Designing a minibinder against an Immunity protein 35 domain

A surface made largely of loops poses a chemical problem: its exposed backbone and charged side chains are already well served by water, and a binder must repay the cost of displacing it. The target here, an Immunity protein 35 domain-containing protein from Bacteroidota, mixes such loops with acidic helix residues and a few nonpolar side chains. All structures and binding changes below are computed from modelled interfaces, and none is measured.

The target sequence is: MINIEQAKELVEGELKELEKRATRRLKIMESETIEFKFGWIFFYQSEEFVVTGNEDKMVGGNAPIIVDKFNSTVHITGTRRNEDFYLEKYCELRDNIDKFNEAIG

The starting binder, of 63 residues, is: RERKIQVTAEQLEEVLYLAANPEEVGPDAAEPLRPGRMQLGALALRDFTVVTDADGNIYLIVR

The two are predicted to dock like this:
Amino acid sequence: MINIEQAKELVEGELKELEKRATRRLKIMESETIEFKFGWIFFYQSEEFVVTGNEDKMVGGNAPIIVDKFNSTVHITGTRRNEDFYLEKYCELRDNIDKFNEAIG
Amino acid sequence: RERKIQVTAEQLEEVLYLAANPEEVGPDAAEPLRPGRMQLGALALRDFTVVTDADGNIYLIVR
């Protein structure tokens, strides 16, 4: 089982991959992290917004990222629904991840 | 008041698709926009204008 600091490191790796296609550098909004039964869901925004509060630097389509603390896996969710939908689907389908990925689109 | 949200060209295509097909967006899309939750489905249901700058960056101006 991993802890939240290890989970944040995994998410930071995913954000570096997302930055390759993004217009801006990305940073975890740590105060927004939500813990749930199987780990955490992370939120993020442009680094400039997170560090300085500059609302002119915000990006859209920032799909939340689930980390499972028991199997150390990372799951980028989607952009059409809120986090409650993705958390519900993950809890339901975590043992059948292909079905989870299909259900969230 | 207006918010300026940067998107990629691919994300703009998705926003425009969802605006034309609002049934594809979940019932939760009406929630208030927040910096960590600038979901494309939520943006698509808002009143917005598309703007580009001289460098080709794409923004949604959301009301």

The binder's first strand, around Q6, pairs with the backbone of target M58 and G60. Its first helix approaches target G60 and R80. A long loop follows, crossing the site and leading into the second helix, where L40 and G41 meet target T79. Mutations always refer to the binder, and each design is built on the best design so far and compared with it.

The binder with L33P, M38P and L45Q is predicted to underperform the starting design by a wide margin. Positions 33 and 45 have no steady target contact before or after. In the loop, M38 packs against target M58 and hydrogen bonds through its backbone to G61 and N62. Proline, which has no backbone NH, only grazes this region, a plausible source of the loss.

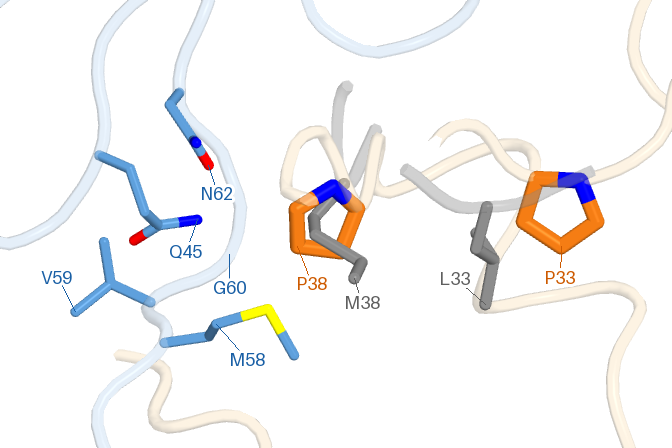
M38P and L33P near target Q45, M58, V59, G60 and N62, with old side chains gray, new ones orange and target residues blue. These views use one predicted model apiece and draw its polar contacts as dashes; a bond that most other predictions lack is treated as absent in the text.

Together, Q6R, R37F and Q39F strengthen predicted binding. In the loop, R37 gives up salt bridges to target E32 and E83, while F37 settles among F43, N62, A63, P64, T79, N82, E83 and Y86. F39 trades hydrogen bonds to the target backbone for packing on R81 and N82. R6 keeps the strand pairing, though it brings a like charge near target R24. Burying aromatic surface may repay more than the lost polar bonds did. All three mutations are carried forward.

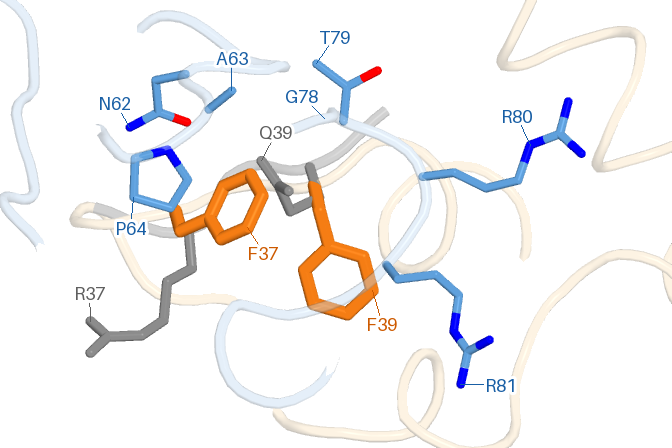
R37F and Q39F beside target N62, A63, P64 and G78 to R81.

With I5V, P35L and M38Q introduced, predicted affinity falls sharply. Strand residue 5 still touches target V59. L35 moves to target E32 and F43, abandoning proline's packing on F49 and M58 and its backbone bonds to Q45 and N62. Q38 loses target M58 and G61, so the loop appears to lose its hold on this side of the site.

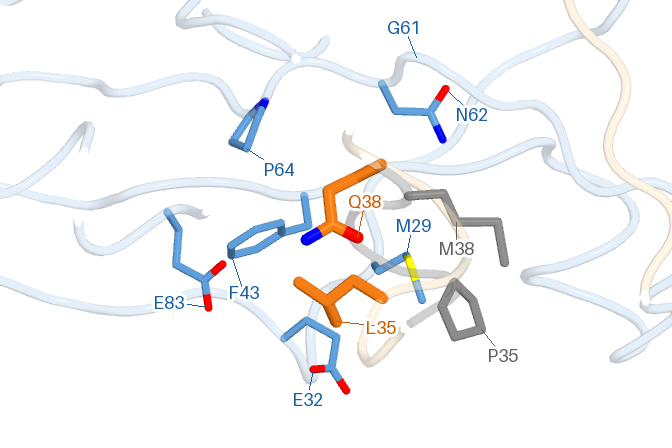
M38Q and P35L with target M29, E32, F43, G61, N62, P64 and E83.

The P27E, G36L and F37R variant is dropped, with much worse predicted binding. E27 makes no steady contact, and L36 adds packing on target M29, E32 and F43. R37 hydrogen bonds to the target backbone but retains only P64 of the ring's packing partners, suggesting that polar bonds do not make up for an unfilled pocket.

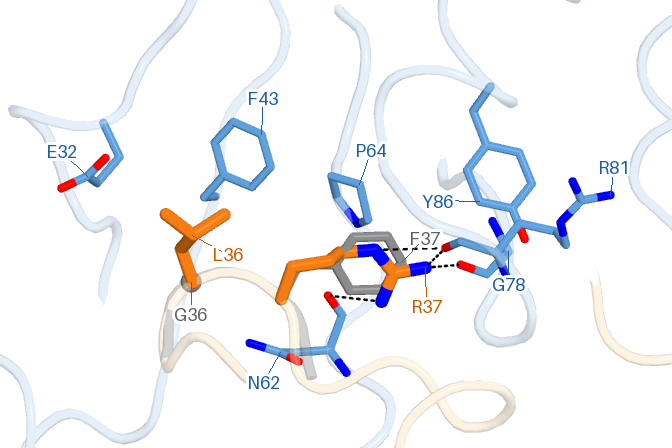
F37R and G36L among target E32, F43, N62, P64, G78, R81 and Y86.

With R3V, K4H and F37W in place, modelled binding falls steeply. On the strand, V3 remains peripheral and H4 rests on target D56. W37 occupies the pocket but misses target A63, T79 and Y86, while binder P35 loses Q45 and F49. The larger ring may fit less well, although its effect is not isolated.

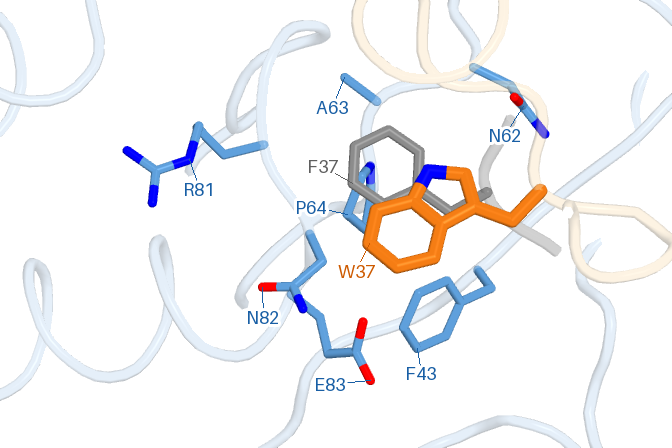
F37W against target F43, N62, A63, P64, R81, N82 and E83.

The binder with Q11R, F37K and F39Y is expected to trail the best design so far badly. In the first helix, R11 loses glutamine's hydrogen bonds to target G60 and G61. K37 forms a salt bridge with target E83 but packs only on F43. Y39 extends to target P64 and T79 and bonds to the backbone of E83, apparently too little compensation.

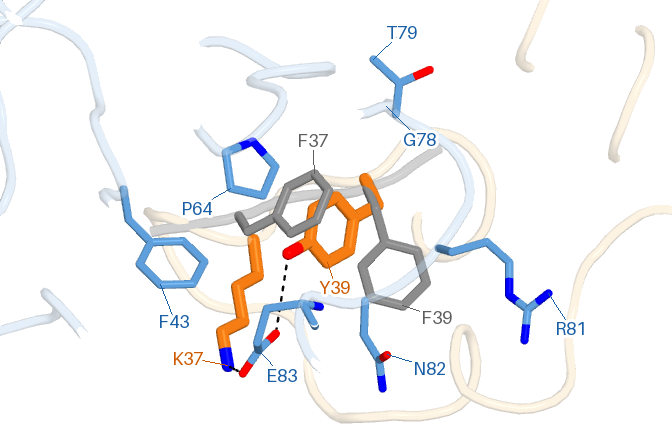
F37K and F39Y with target F43, P64, G78, T79, R81, N82 and E83.

The combination of I5F, E24R and F39Y greatly weakens predicted binding. F5 shifts from target V59 to M58, and Y39 keeps the earlier packing while adding T79 and R80. The charge reversal at binder loop position 24 removes a salt bridge to target R80. Repulsion could contribute, but the contacts do not clearly explain so large a loss.

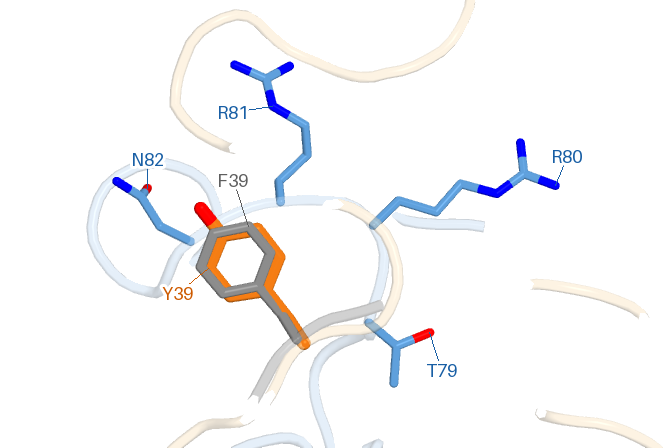
F39Y beside target T79, R80, R81 and N82.

On introducing Q11L, L18W and G26D, computed affinity drops markedly. W18 packs on target R80 as leucine did, and D26 gains a salt bridge to R81. However, L11 cannot hydrogen bond through its side chain to target G60 and G61. Binder L40 also leaves G61, and binder E24 and G41 lose their bonds to R80, so the cost may be spread widely.

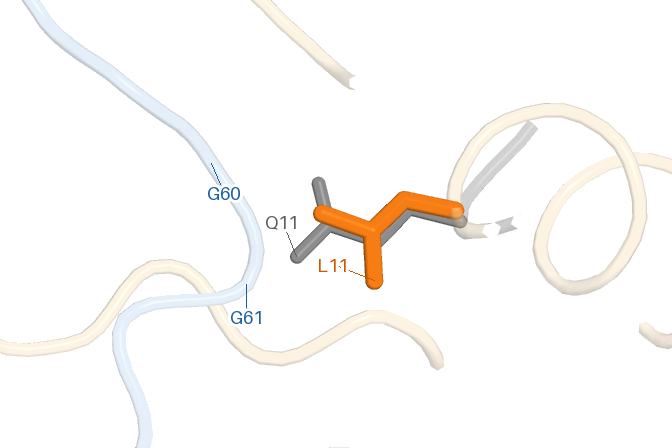
Q11L beside target G60 and G61.

The D28W, L40S and G41W variant is set aside, as it is predicted to bind far worse. W28 loses the loop's salt bridge to target R81. S40 hydrogen bonds to target T79 but lacks leucine's packing on G61 and T79. W41 adds contact with target R80 and R81, yet bonds from binder Q11 to G60 and M38 to G61 disappear, perhaps because the bulk displaces its neighbours.

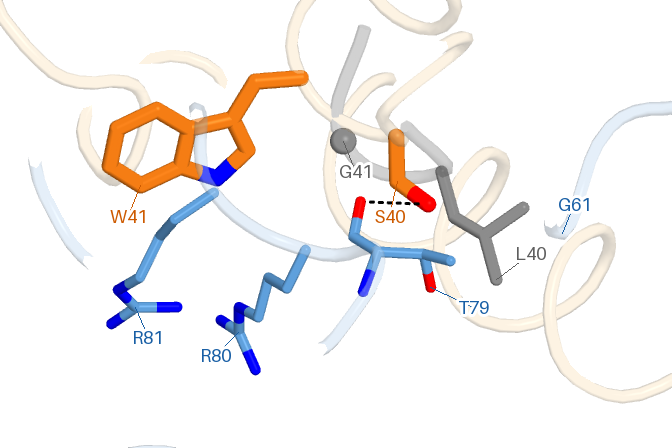
L40S and G41W with target G61, T79, R80 and R81.

With I5F, D28P and F37Q in place, predicted binding declines heavily. F5 touches both target M58 and V59, but P28 loses aspartate's hold on R81 and N82. Q37 keeps only packing on target F43 and a hydrogen bond to E83. Either the missing charge or the emptier pocket could be responsible.

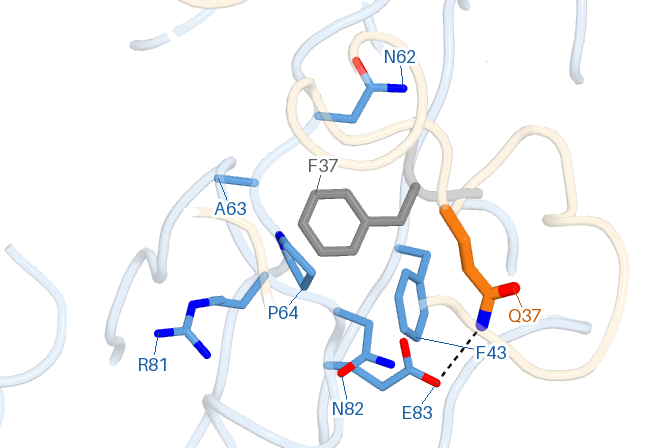
F37Q near target F43, N62, A63, P64, R81, N82 and E83.

The binder with Q11E, G36P and M38F roughly matches the best design so far in predicted binding. E11 exchanges its bonds to the target glycines for a salt bridge to target R24. P36 adds packing on target M29, E32 and F43, while F38 preserves methionine's packing and backbone bonds. Binder F37 loses T79 and E83, so gains and losses may cancel. These mutations are not retained.

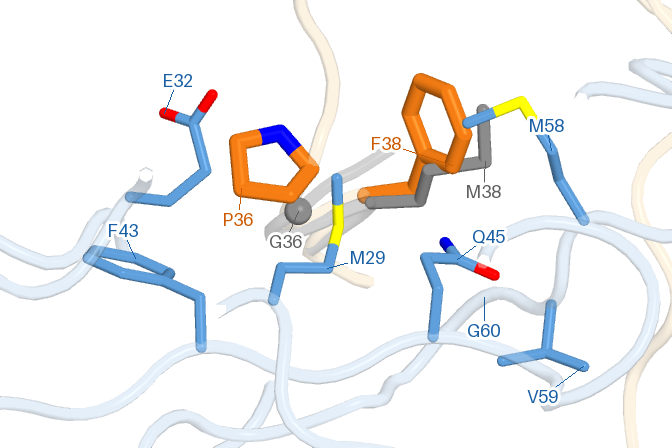
M38F and G36P with target M29, E32, F43, Q45, M58, V59 and G60.

Combining E14D, M38R and F39H severely weakens predicted binding. The variant has no reliable modelled placement, so its contacts cannot be read. The mutations shorten a helix side chain that pairs with target R80, put a charge where methionine meets M58, and make the ring beside R81 more polar. Any could matter.

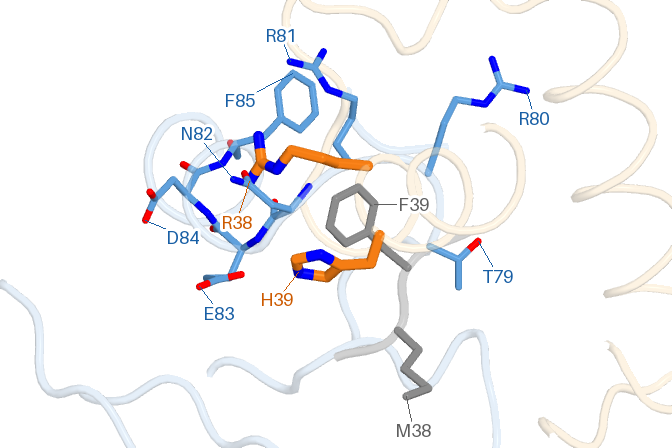
F39H and M38R, laid onto the earlier design's pose, near target T79 to F85.

With R6W, E14I and P35H introduced, predicted affinity rises. W6 keeps the strand pairing, removes the like charge beside target R24, packs on R24, K57 and V59, and hydrogen bonds to the backbone of D56. An indole suits the long hydrocarbon stems of arginine and lysine, which may help here. I14 replaces a salt bridge to target R80 with packing, and the salt bridge from binder E24 also disappears. H35 hydrogen bonds to target E32 and packs on I34, F43 and E83, while binder R34 gains a salt bridge to D84. The three mutations join the best design so far, with the credit undivided.

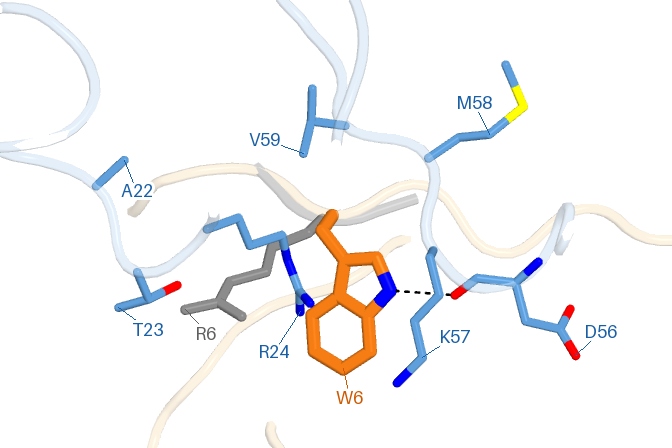
R6W among target A22, T23, R24 and D56 to V59.

The F37K, M38R and L40H variant is discarded, binding far worse in the prediction. The binder shifts on the target. K37 and R38 form salt bridges in the target's E32 and E83 patch, and H40 stays at G61 and T79. But most pocket packing goes, along with position 38's hold on target M58 and G61 and the salt bridges of binder R34. The new charges seem to compete for partners already in use.

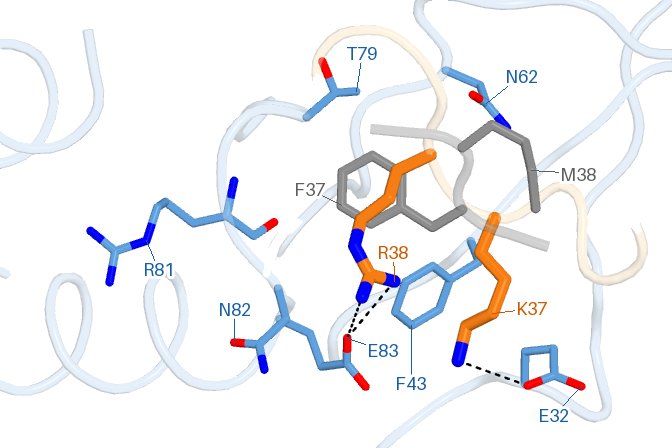
F37K and M38R with target E32, F43, N62, T79, R81, N82 and E83.

With W6H, V7M and H35E in place, expected binding falls a long way, and the position of the binder becomes uncertain. V7 had only brushed target G60. H6 offers a smaller ring than tryptophan, and E35 would bring negative charge toward target E32 and E83, but these explanations remain conjecture.

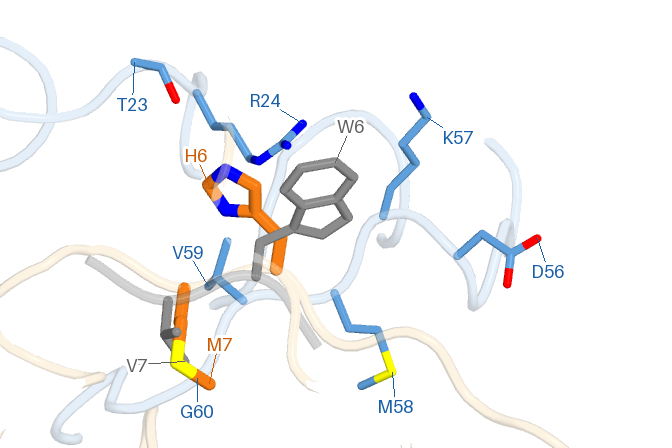
W6H and V7M, laid onto the earlier design's pose, beside target T23, R24 and D56 to G60.

The binder with R1D, K4L and R34D is predicted to fall well short of the best design so far. Position 1 stays out of steady contact, and L4 touches target D56 as lysine did. D34 loses the salt bridges to target E83 and D84, and binder H35 and F37 lose some packing. Charge reversal beside this acidic patch is the likeliest cause.

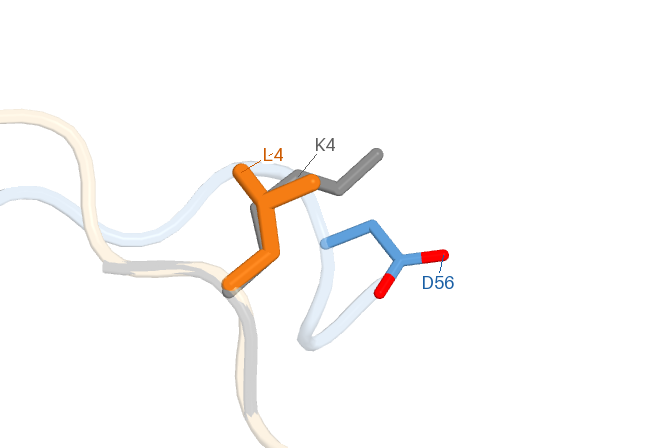
K4L beside target D56.

The set K4Y, Q11L and F39N substantially weakens modelled binding. Y4 gains backbone bonds to target E55 and M58, but binder W6 loses its contacts with target R24, D56 and K57. L11 gives up the bond to target G60, and N39 replaces packing along R80 to N82 with a hydrogen bond to N82. The lost ring contacts probably outweigh the new bonds.

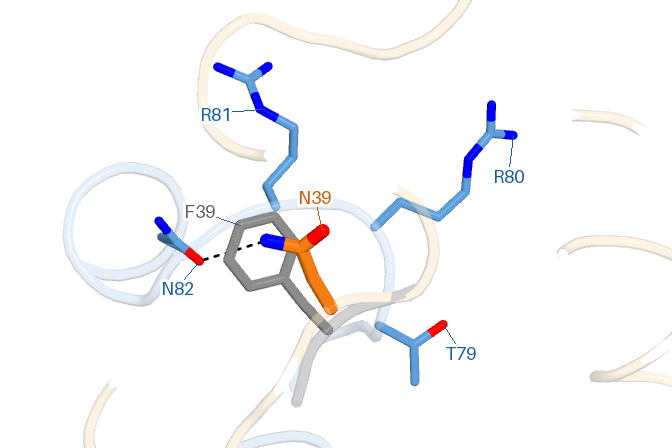
F39N beside target T79, R80, R81 and N82.

With R1Y, V7H and M38I introduced, computed affinity drops steeply, and no dependable bound arrangement emerges. Positions 1 and 7 had little or no target contact. Branched isoleucine might disturb the backbone bonds from position 38 to target G61 and N62, but no contacts are available to test this.

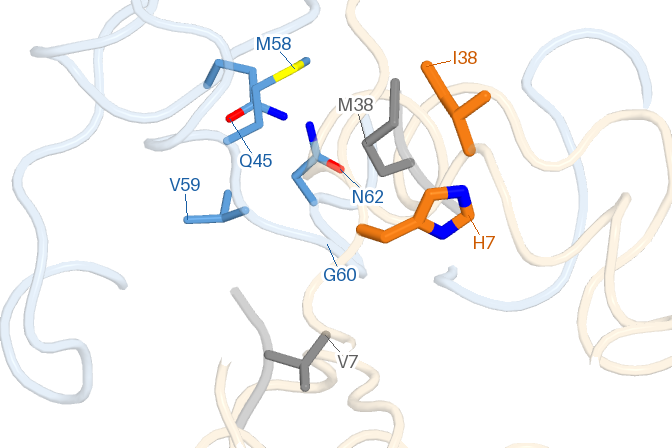
V7H and M38I, laid onto the earlier design's pose, near target Q45, M58, V59, G60 and N62.

The best design overall carries Q6W, E14I, P35H, R37F and Q39F relative to the start. It is predicted to bind far better than the starting binder, and its interface is modelled with confidence.

Its sequence is: RERKIWVTAEQLEIVLYLAANPEEVGPDAAEPLRHGFMFLGALALRDFTVVTDADGNIYLIVR

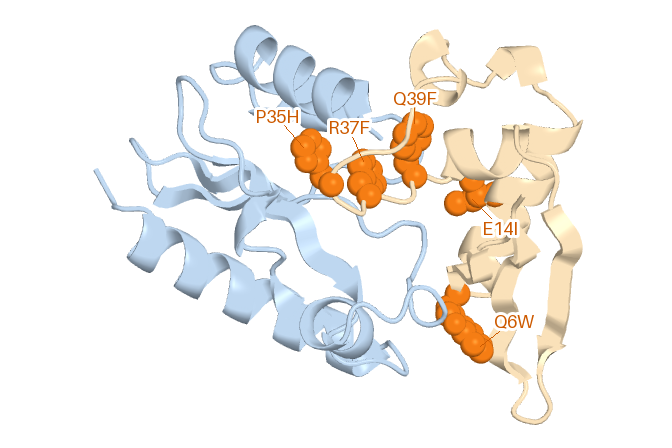
The whole final complex, with the target pale blue, the binder pale orange and side chains that differ from the start as orange spheres.

Because the mutations come in groups, the preferences of single positions are inferences. The predictions favor rings laid over a framework of backbone hydrogen bonds. Binder position 37 favors phenylalanine in the pocket around target F43, P64 and Y86; every design that replaces it, even with tryptophan, fares much worse. Position 39 favors phenylalanine along target R80 to N82, and position 6 favors tryptophan against R24, K57 and V59. Histidine at 35 suits the surface around target E32 and F43, while isoleucine at 14 and leucine at 40 supply packing on R80 and T79, respectively.

The predictions also favor preserving the backbone bonds from binder positions 6, 36, 38, 40 and 41. Position 38 accommodates methionine or phenylalanine against target M58, and position 11 accommodates glutamine or glutamate with a polar partner. Charge fits at the edges, with binder D28 facing target R81 and binder R34 facing E83 and D84. The changes to avoid are charged or polar replacements at 37, proline or arginine at 38, acidic residues at 34 and 35, and new salt bridges bought at the expense of close packing.